Interviewer: The target is a type II toxin-antitoxin system VapC family toxin from Myxococcia.

Target sequence: MKLLLDTHTLIWAATDVGRLGAEARAAIEDGTNEVLVSVVSAWEIAIKQSLGKLDLARPAEHWLPEVLRRTGFEVAELSLSSALHVRGLAWHHKDPFDRLLIAQALEQGYTIVSRDPAFEAYGVPLLRA

Starting minibinder: MSEAEKRAERILRLIREKERALPETLEGKRRRQRYRIAYAAVVFAVEASKSDEELERKLERRKYLWEN

Designer: Nothing here is measured in a lab; structures and outcomes alike are computer predictions.

Interviewer: In the binder's second helix, E47 forms a salt bridge with target R58. Is E47Y bad news for predicted binding?

Designer: No, good news: predicted binding rises sharply, and this design becomes the parent. Tyrosine gives up the salt bridge but still lies against R58, and it also contacts and hydrogen-bonds to target E66. The ring probably covers this patch better than an acid can.

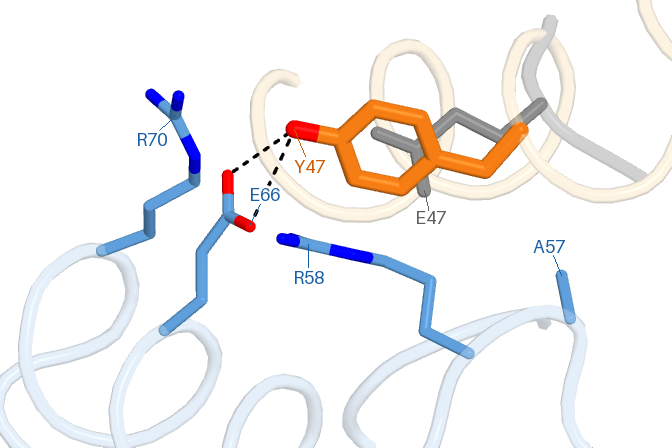
E47Y near target R58 and E66, with the old side chain gray, the new one orange and target residues blue. Here and below, any dashes link polar atoms that lie close in one sampled model; the text counts only contacts that most of the models share.

Interviewer: Binder Y47 now spans target R58 and E66. In the third helix, R61 sits near the like-charged target R19, and Y64 touches target G18 and R25. Characterise the effect of Y47L, R61A and Y64K together.

Designer: Very unfavourable: predicted binding suffers, and no reliable pose emerges. Losing both tyrosines may outweigh any relief from charge repulsion, but the swaps can't be judged separately.

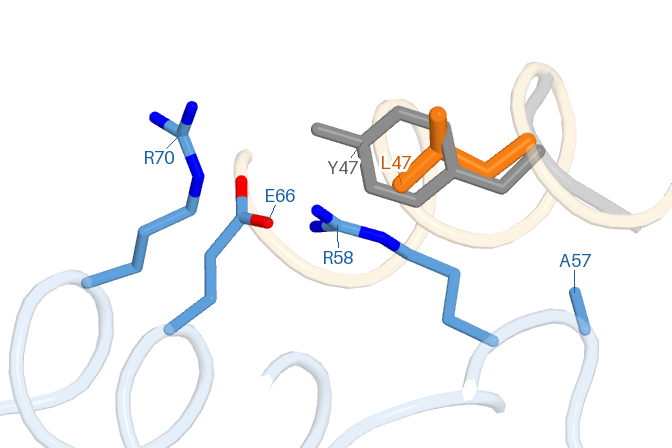
Y47L laid onto the parent's pose, near target R58 and E66.

Interviewer: Binder A41 grazes target A14 and T15, F44 rests on target T15, W63, E66 and V67, and Y64 hydrogen-bonds to the backbone of target G18. Do A41V, F44I and Y64M improve affinity?

Designer: No, predicted affinity drops steeply, with no dependable placement. Two aromatic rings go and a small residue grows, and any of these could spoil the fit.

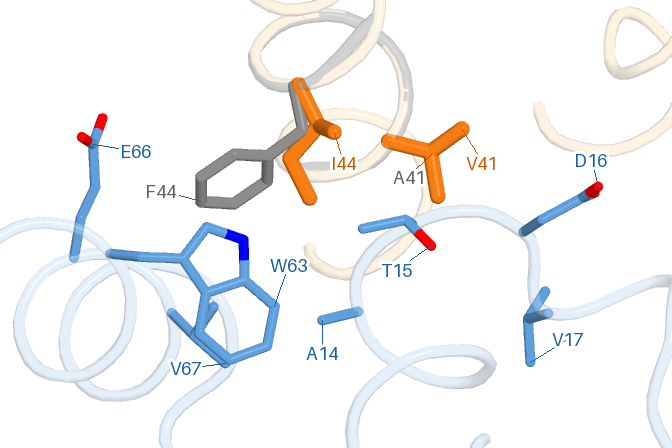
F44I and A41V laid onto the parent's pose, near target A14, T15 and W63.

Interviewer: Is A41L alone, at that light contact with target A14 and T15, bad news?

Designer: Yes, predicted binding suffers badly and the pose becomes uncertain. There is probably little room beyond alanine's methyl group, which would also fit the result with valine.

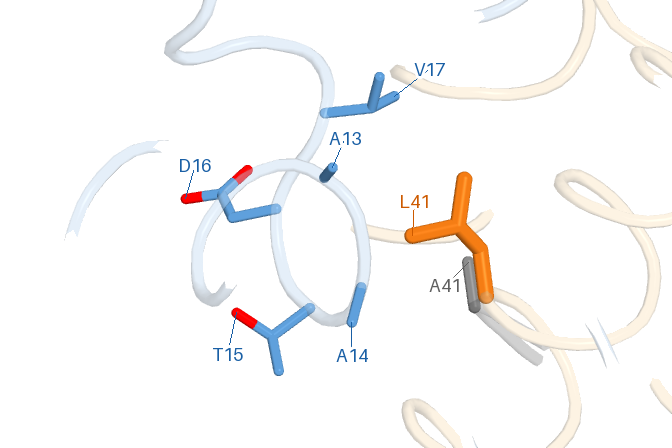
A41L beside target A14 and T15.

Interviewer: Binder I37 nestles among target V17, I28, E29 and F73. What is the effect of I37V?

Designer: Strongly unfavourable in the prediction, with no trustworthy pose. Valine is only one carbon smaller, so this largely hydrophobic patch seems to need isoleucine's reach.

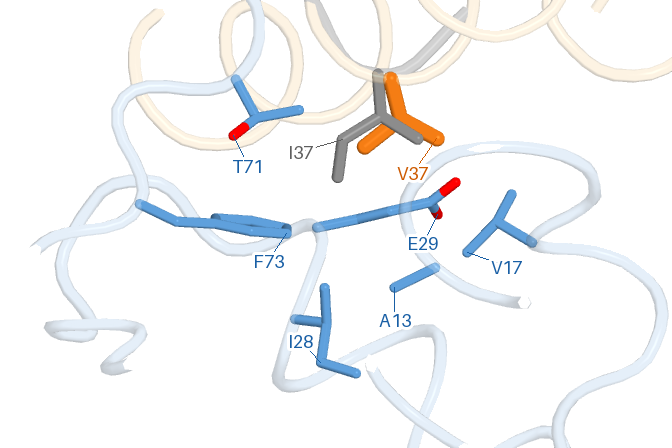
I37V laid onto the parent's pose, among target V17, I28 and F73.

Interviewer: R16, in the binder's first helix, sits near target R70. Binder Q33 touches target E29, D30 and G31 and hydrogen-bonds to the backbone of target T71, while F44 lies against target T15, W63, E66 and V67. Could you tell me whether R16E, Q33G and F44Y improve affinity?

Designer: Yes, predicted affinity improves, and all three carry forward. E16 has no steady contact, G33 only brushes target E29 and G31, and Y44 keeps just target T15. Binder R34 gains a backbone hydrogen bond with target E29, while Y47 loses target E66. Removing the repulsion between arginines may help, but no swap can claim the credit alone.

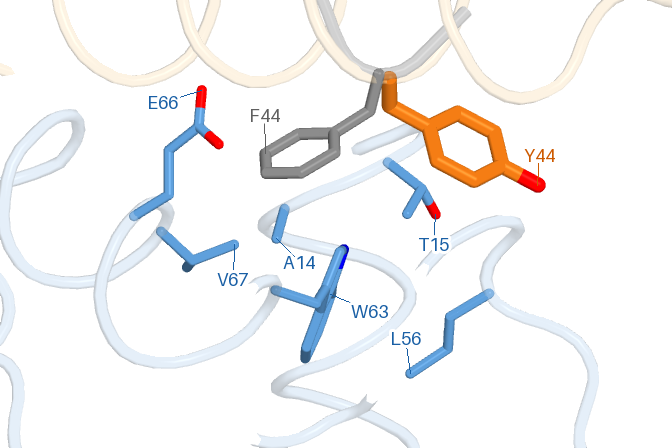
F44Y near target T15, W63 and V67.

Interviewer: Besides that backbone bond, binder R34 leans on target E29. Is R34M bad news?

Designer: Yes, predicted binding falls a long way, leaving no convincing pose. Methionine could make the same backbone bond, so the positive charge near E29 may be what matters.

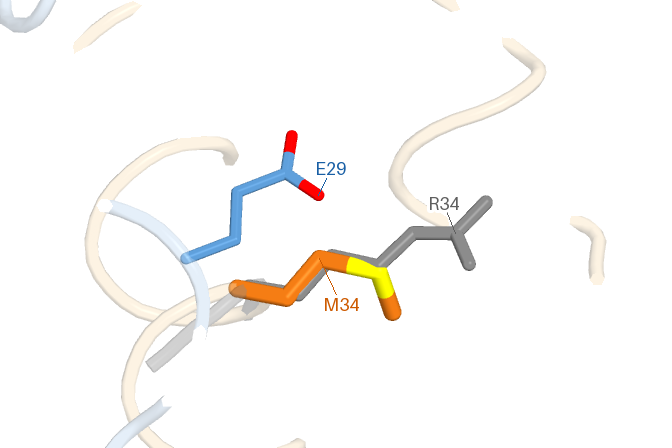
R34M laid onto the parent's pose, beside target E29.

Interviewer: Binder R30 has a salt bridge with target D30, a backbone hydrogen bond with target G31 and a contact with target T32. Characterise R30L.

Designer: Unfavourable: modelled binding is far weaker and the placement unclear. Leucine cannot pair with the aspartate, which probably anchors the binder to this loop.

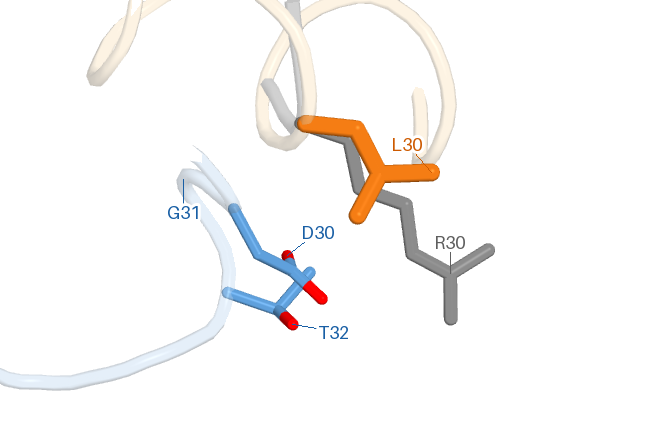
R30L beside target D30, G31 and T32.

Interviewer: Binder R36 hydrogen-bonds to the backbone of target R69 and R70 and touches target T71. Binder V43 and A48 skim target E66 and A57, respectively. Do R36F, V43I and A48G improve affinity?

Designer: No, expected affinity drops heavily, and the binder finds no clear position. Phenylalanine lacks arginine's hydrogen-bond donors and glycine can loosen a helix, though neither is tested alone.

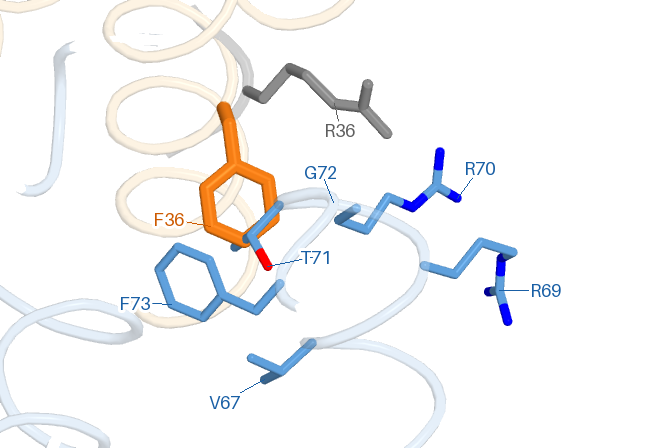
R36F laid onto the parent's pose, near target R69, R70 and T71.

Interviewer: Binder K29 rests against target T32. Is K29I bad news?

Designer: Yes, predicted binding suffers greatly, with no reliable pose. A branched, greasy side chain may suit this polar loop poorly, but one contact hardly explains so large a loss.

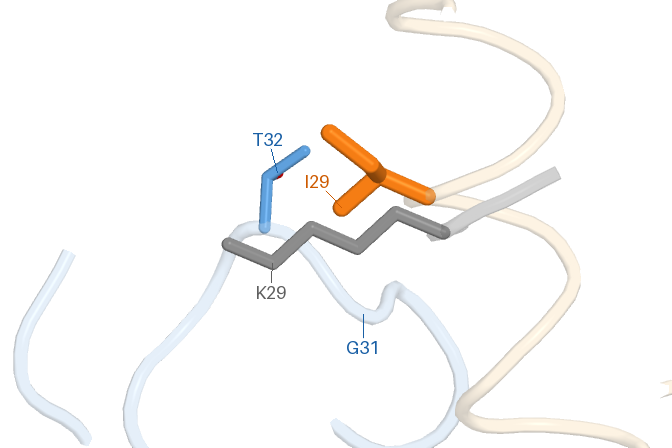
K29I near target G31 and T32.

Interviewer: Binder K18 has no steady target contact, Y44 touches target T15, and Y64 bonds to the backbone of target G18. What is the effect of K18A, Y44L and Y64K?

Designer: Very unfavourable for predicted binding. A18 makes no steady contact either, L44 touches target A14 instead of T15, and K64 loses its hold. Binder R62 also loses a salt bridge with target D16. The missing rings are plausible causes, but their shares are unknown.

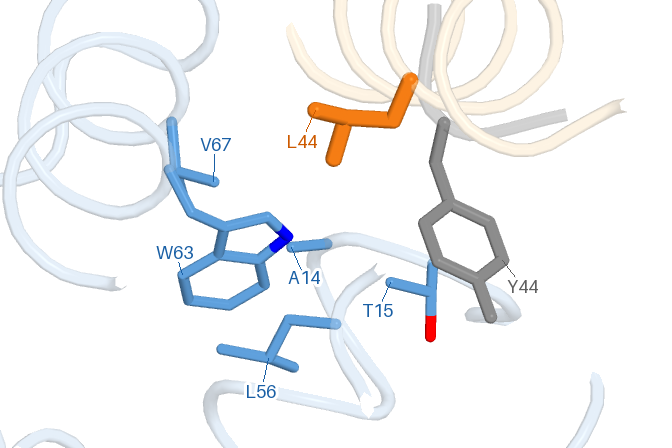
Y44L near target A14 and T15.

Interviewer: Back to binder R30 and its salt bridge with target D30. Does R30H improve affinity?

Designer: No, predicted affinity drops sharply and the pose is again uncertain. Histidine is shorter and mostly uncharged. Together with leucine, that suggests this position needs a long, positive side chain.

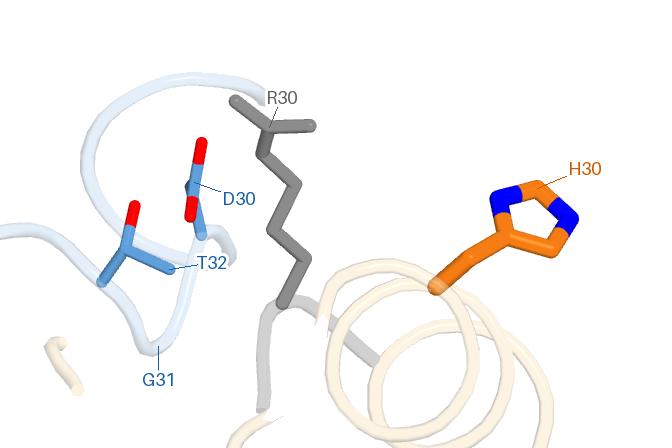
R30H laid onto the parent's pose, beside target D30, G31 and T32.

Interviewer: I11, in the binder's first helix, has no steady contact with the target. Is I11V bad news?

Designer: No, good news: predicted binding rises greatly, making this the parent. V11 makes no steady contact either, but binder L12 now touches target R70, E16 forms a salt bridge with that arginine, and R36 bonds to the backbone of target I28. Binder I37 lets go of target I28 and F73. The smaller residue may let the helices settle differently, an indirect effect that its own contacts can't explain.

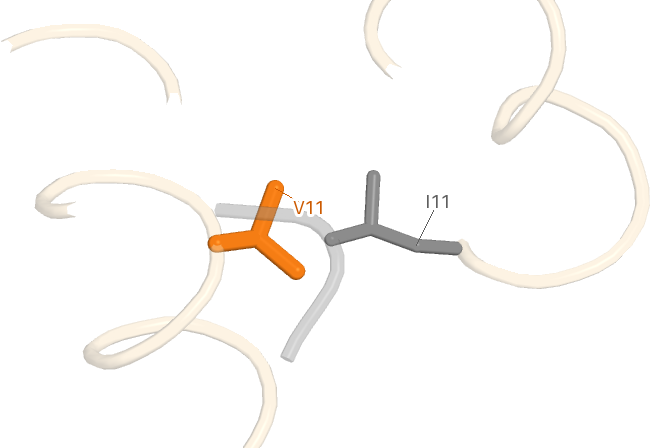
I11V, with no target residue close enough to be drawn.

Interviewer: Binder V46 grazes target R58, A48 sits against target L56, and L65 brushes target V17 and R25. Characterise V46A, A48I and L65F.

Designer: Unfavourable: computed binding is much weaker. A46 loses contact, I48 still meets L56, and F65 presses on V17. Elsewhere, binder I37 loses target A13, Y44 loses target L56, and Y47 loses a backbone bond with target R58. The added bulk may prop the helix away, though the swaps aren't separated.

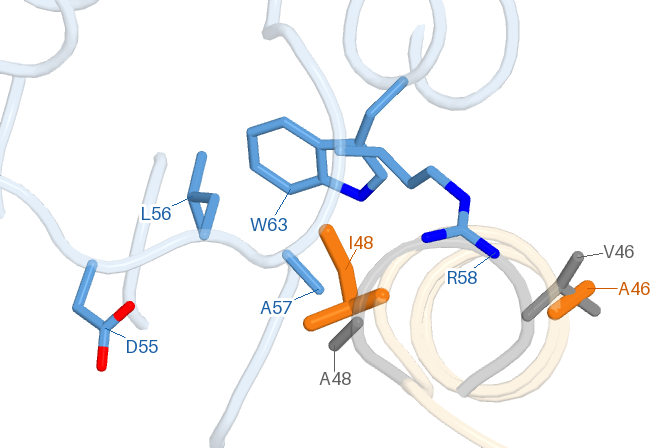
A48I and V46A near target L56, A57 and R58.

Interviewer: Binder V43 fits against target E66, V67 and R70. Does V43F improve affinity?

Designer: No, predicted affinity drops steeply. The ring only skims R70, and binder L12 and E16 both lose that arginine. Despite a few new contacts elsewhere, phenylalanine seems too big for the space.

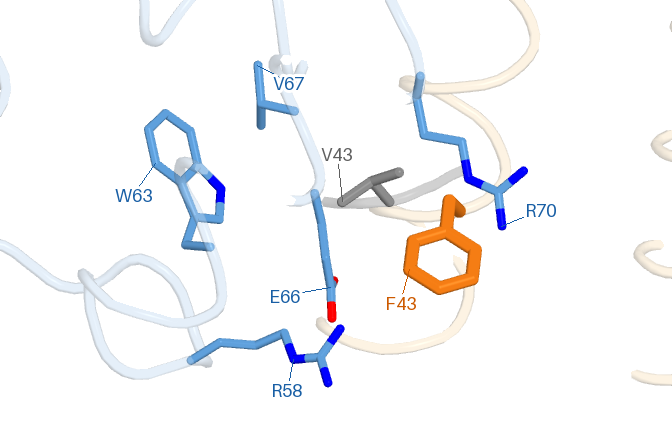
V43F near target E66, V67 and R70.

Interviewer: Binder Y47 now lies against target R58, H62, W63 and E66, with backbone hydrogen bonds to target A57 and R58. Is Y47H bad news?

Designer: No, it's neutral news: predicted binding is about the same, and the parent stays. Histidine keeps all those contacts, suggesting that a flat ring matters more than tyrosine's hydroxyl.

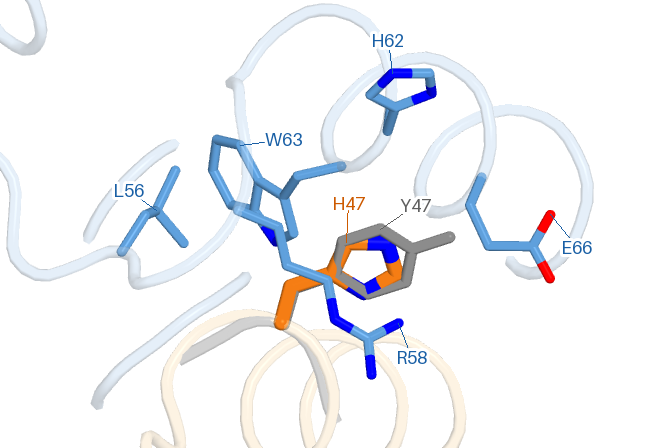
Y47H among target R58, H62, W63 and E66.

Interviewer: Binder E9 has no steady contact, and G33 grazes target I28 through G31. Binder R36 bonds to the backbone of target I28, D30 and N33 and touches target T71 and F73. What is the effect of E9M, G33K and R36L?

Designer: Strongly unfavourable for predicted binding, with no dependable pose. Leucine cannot make arginine's side-chain hydrogen bonds, and lysine may crowd the loop, but the cause isn't isolated.

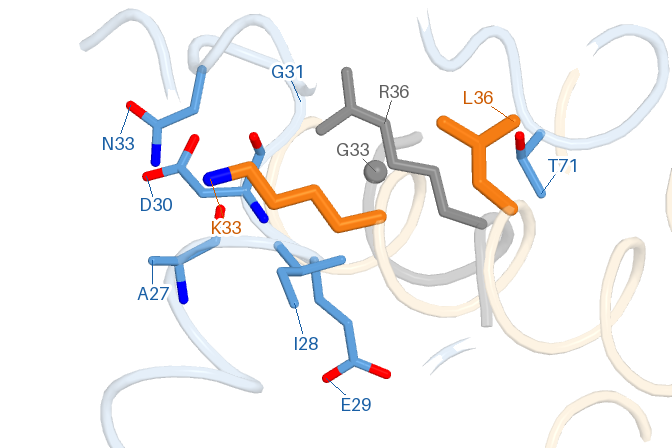
R36L and G33K laid onto the parent's pose, near target I28, D30 and N33.

Interviewer: Binder Y47 still spans target R58, H62, W63 and E66. Does Y47E, restoring the starting residue, improve affinity?

Designer: No, predicted affinity drops a long way and the pose shifts. Glutamate regains the salt bridge with R58 but loses the other partners, while binder L12 and E16 lose target R70. One charge pair apparently can't replace a ring's broad contact.

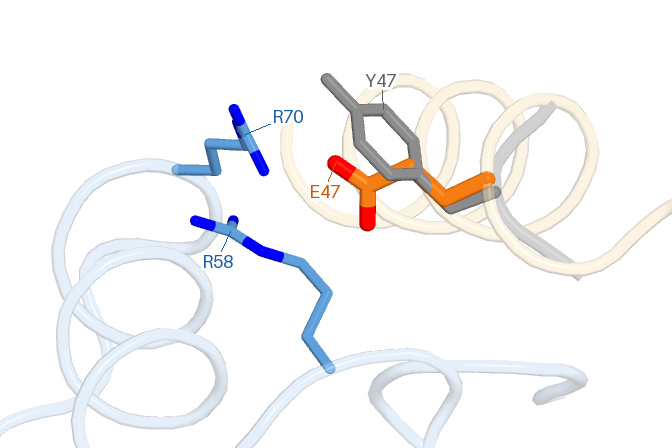
Y47E near target R58 and R70, with the parent laid onto the new pose.

Interviewer: K50, in a binder loop, just brushes target A57. Is K50Y bad news?

Designer: Yes, predicted binding suffers severely, and no clear pose remains. So light a contact doesn't explain the loss.

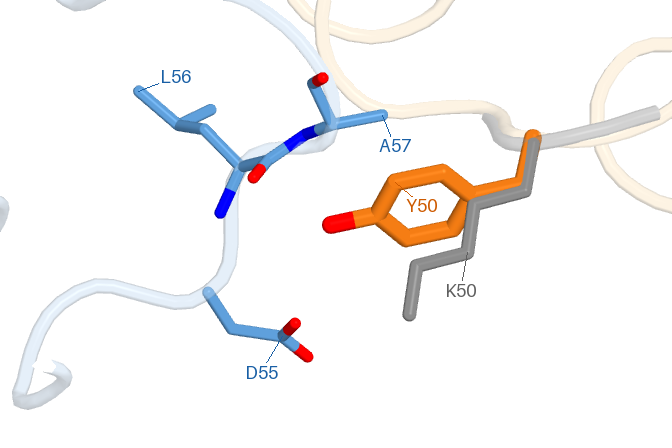
K50Y laid onto the parent's pose, near target D55, L56 and A57.

Interviewer: Which design is best overall?

Designer: The one carrying I11V, R16E, Q33G, F44Y and E47Y. It has a confidently modelled interface and is predicted to bind far better than the start.

Final sequence: MSEAEKRAERVLRLIEEKERALPETLEGKRRRGRYRIAYAAVVYAVYASKSDEELERKLERRKYLWEN

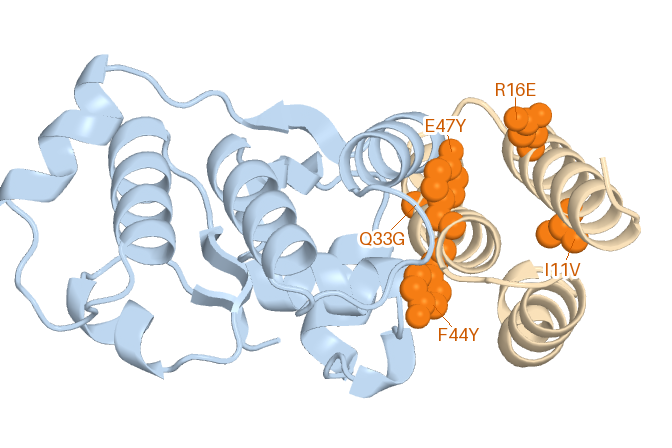
The final complex, with the target pale blue, the binder pale orange and side chains that differ from the start as orange spheres.

Interviewer: What does this target want from a binder?

Designer: The predictions favour an interface carried mainly by the binder's second helix. At one end, they favour arginines at binder positions 30 and 34, facing target D30 and E29. In the middle, they favour isoleucine at 37 against target V17, alanine at 41, and a compact valine at 43 against target E66, V67 and R70. At the far end, they favour a ring at 47, tyrosine or histidine, against target R58, H62, W63 and E66. In the first helix, valine at 11 seems to help L12 and E16 reach target R70.

Binder R36, with its bonds to the target backbone, and the aromatics at 44 and 64 look worth keeping, though they change only alongside other swaps. The predictions argue against bulk at 41 or 43, shortening 37, an acid at 47, and giving up the positive residues at 29, 30, 34 or 50 for the neutral ones tried.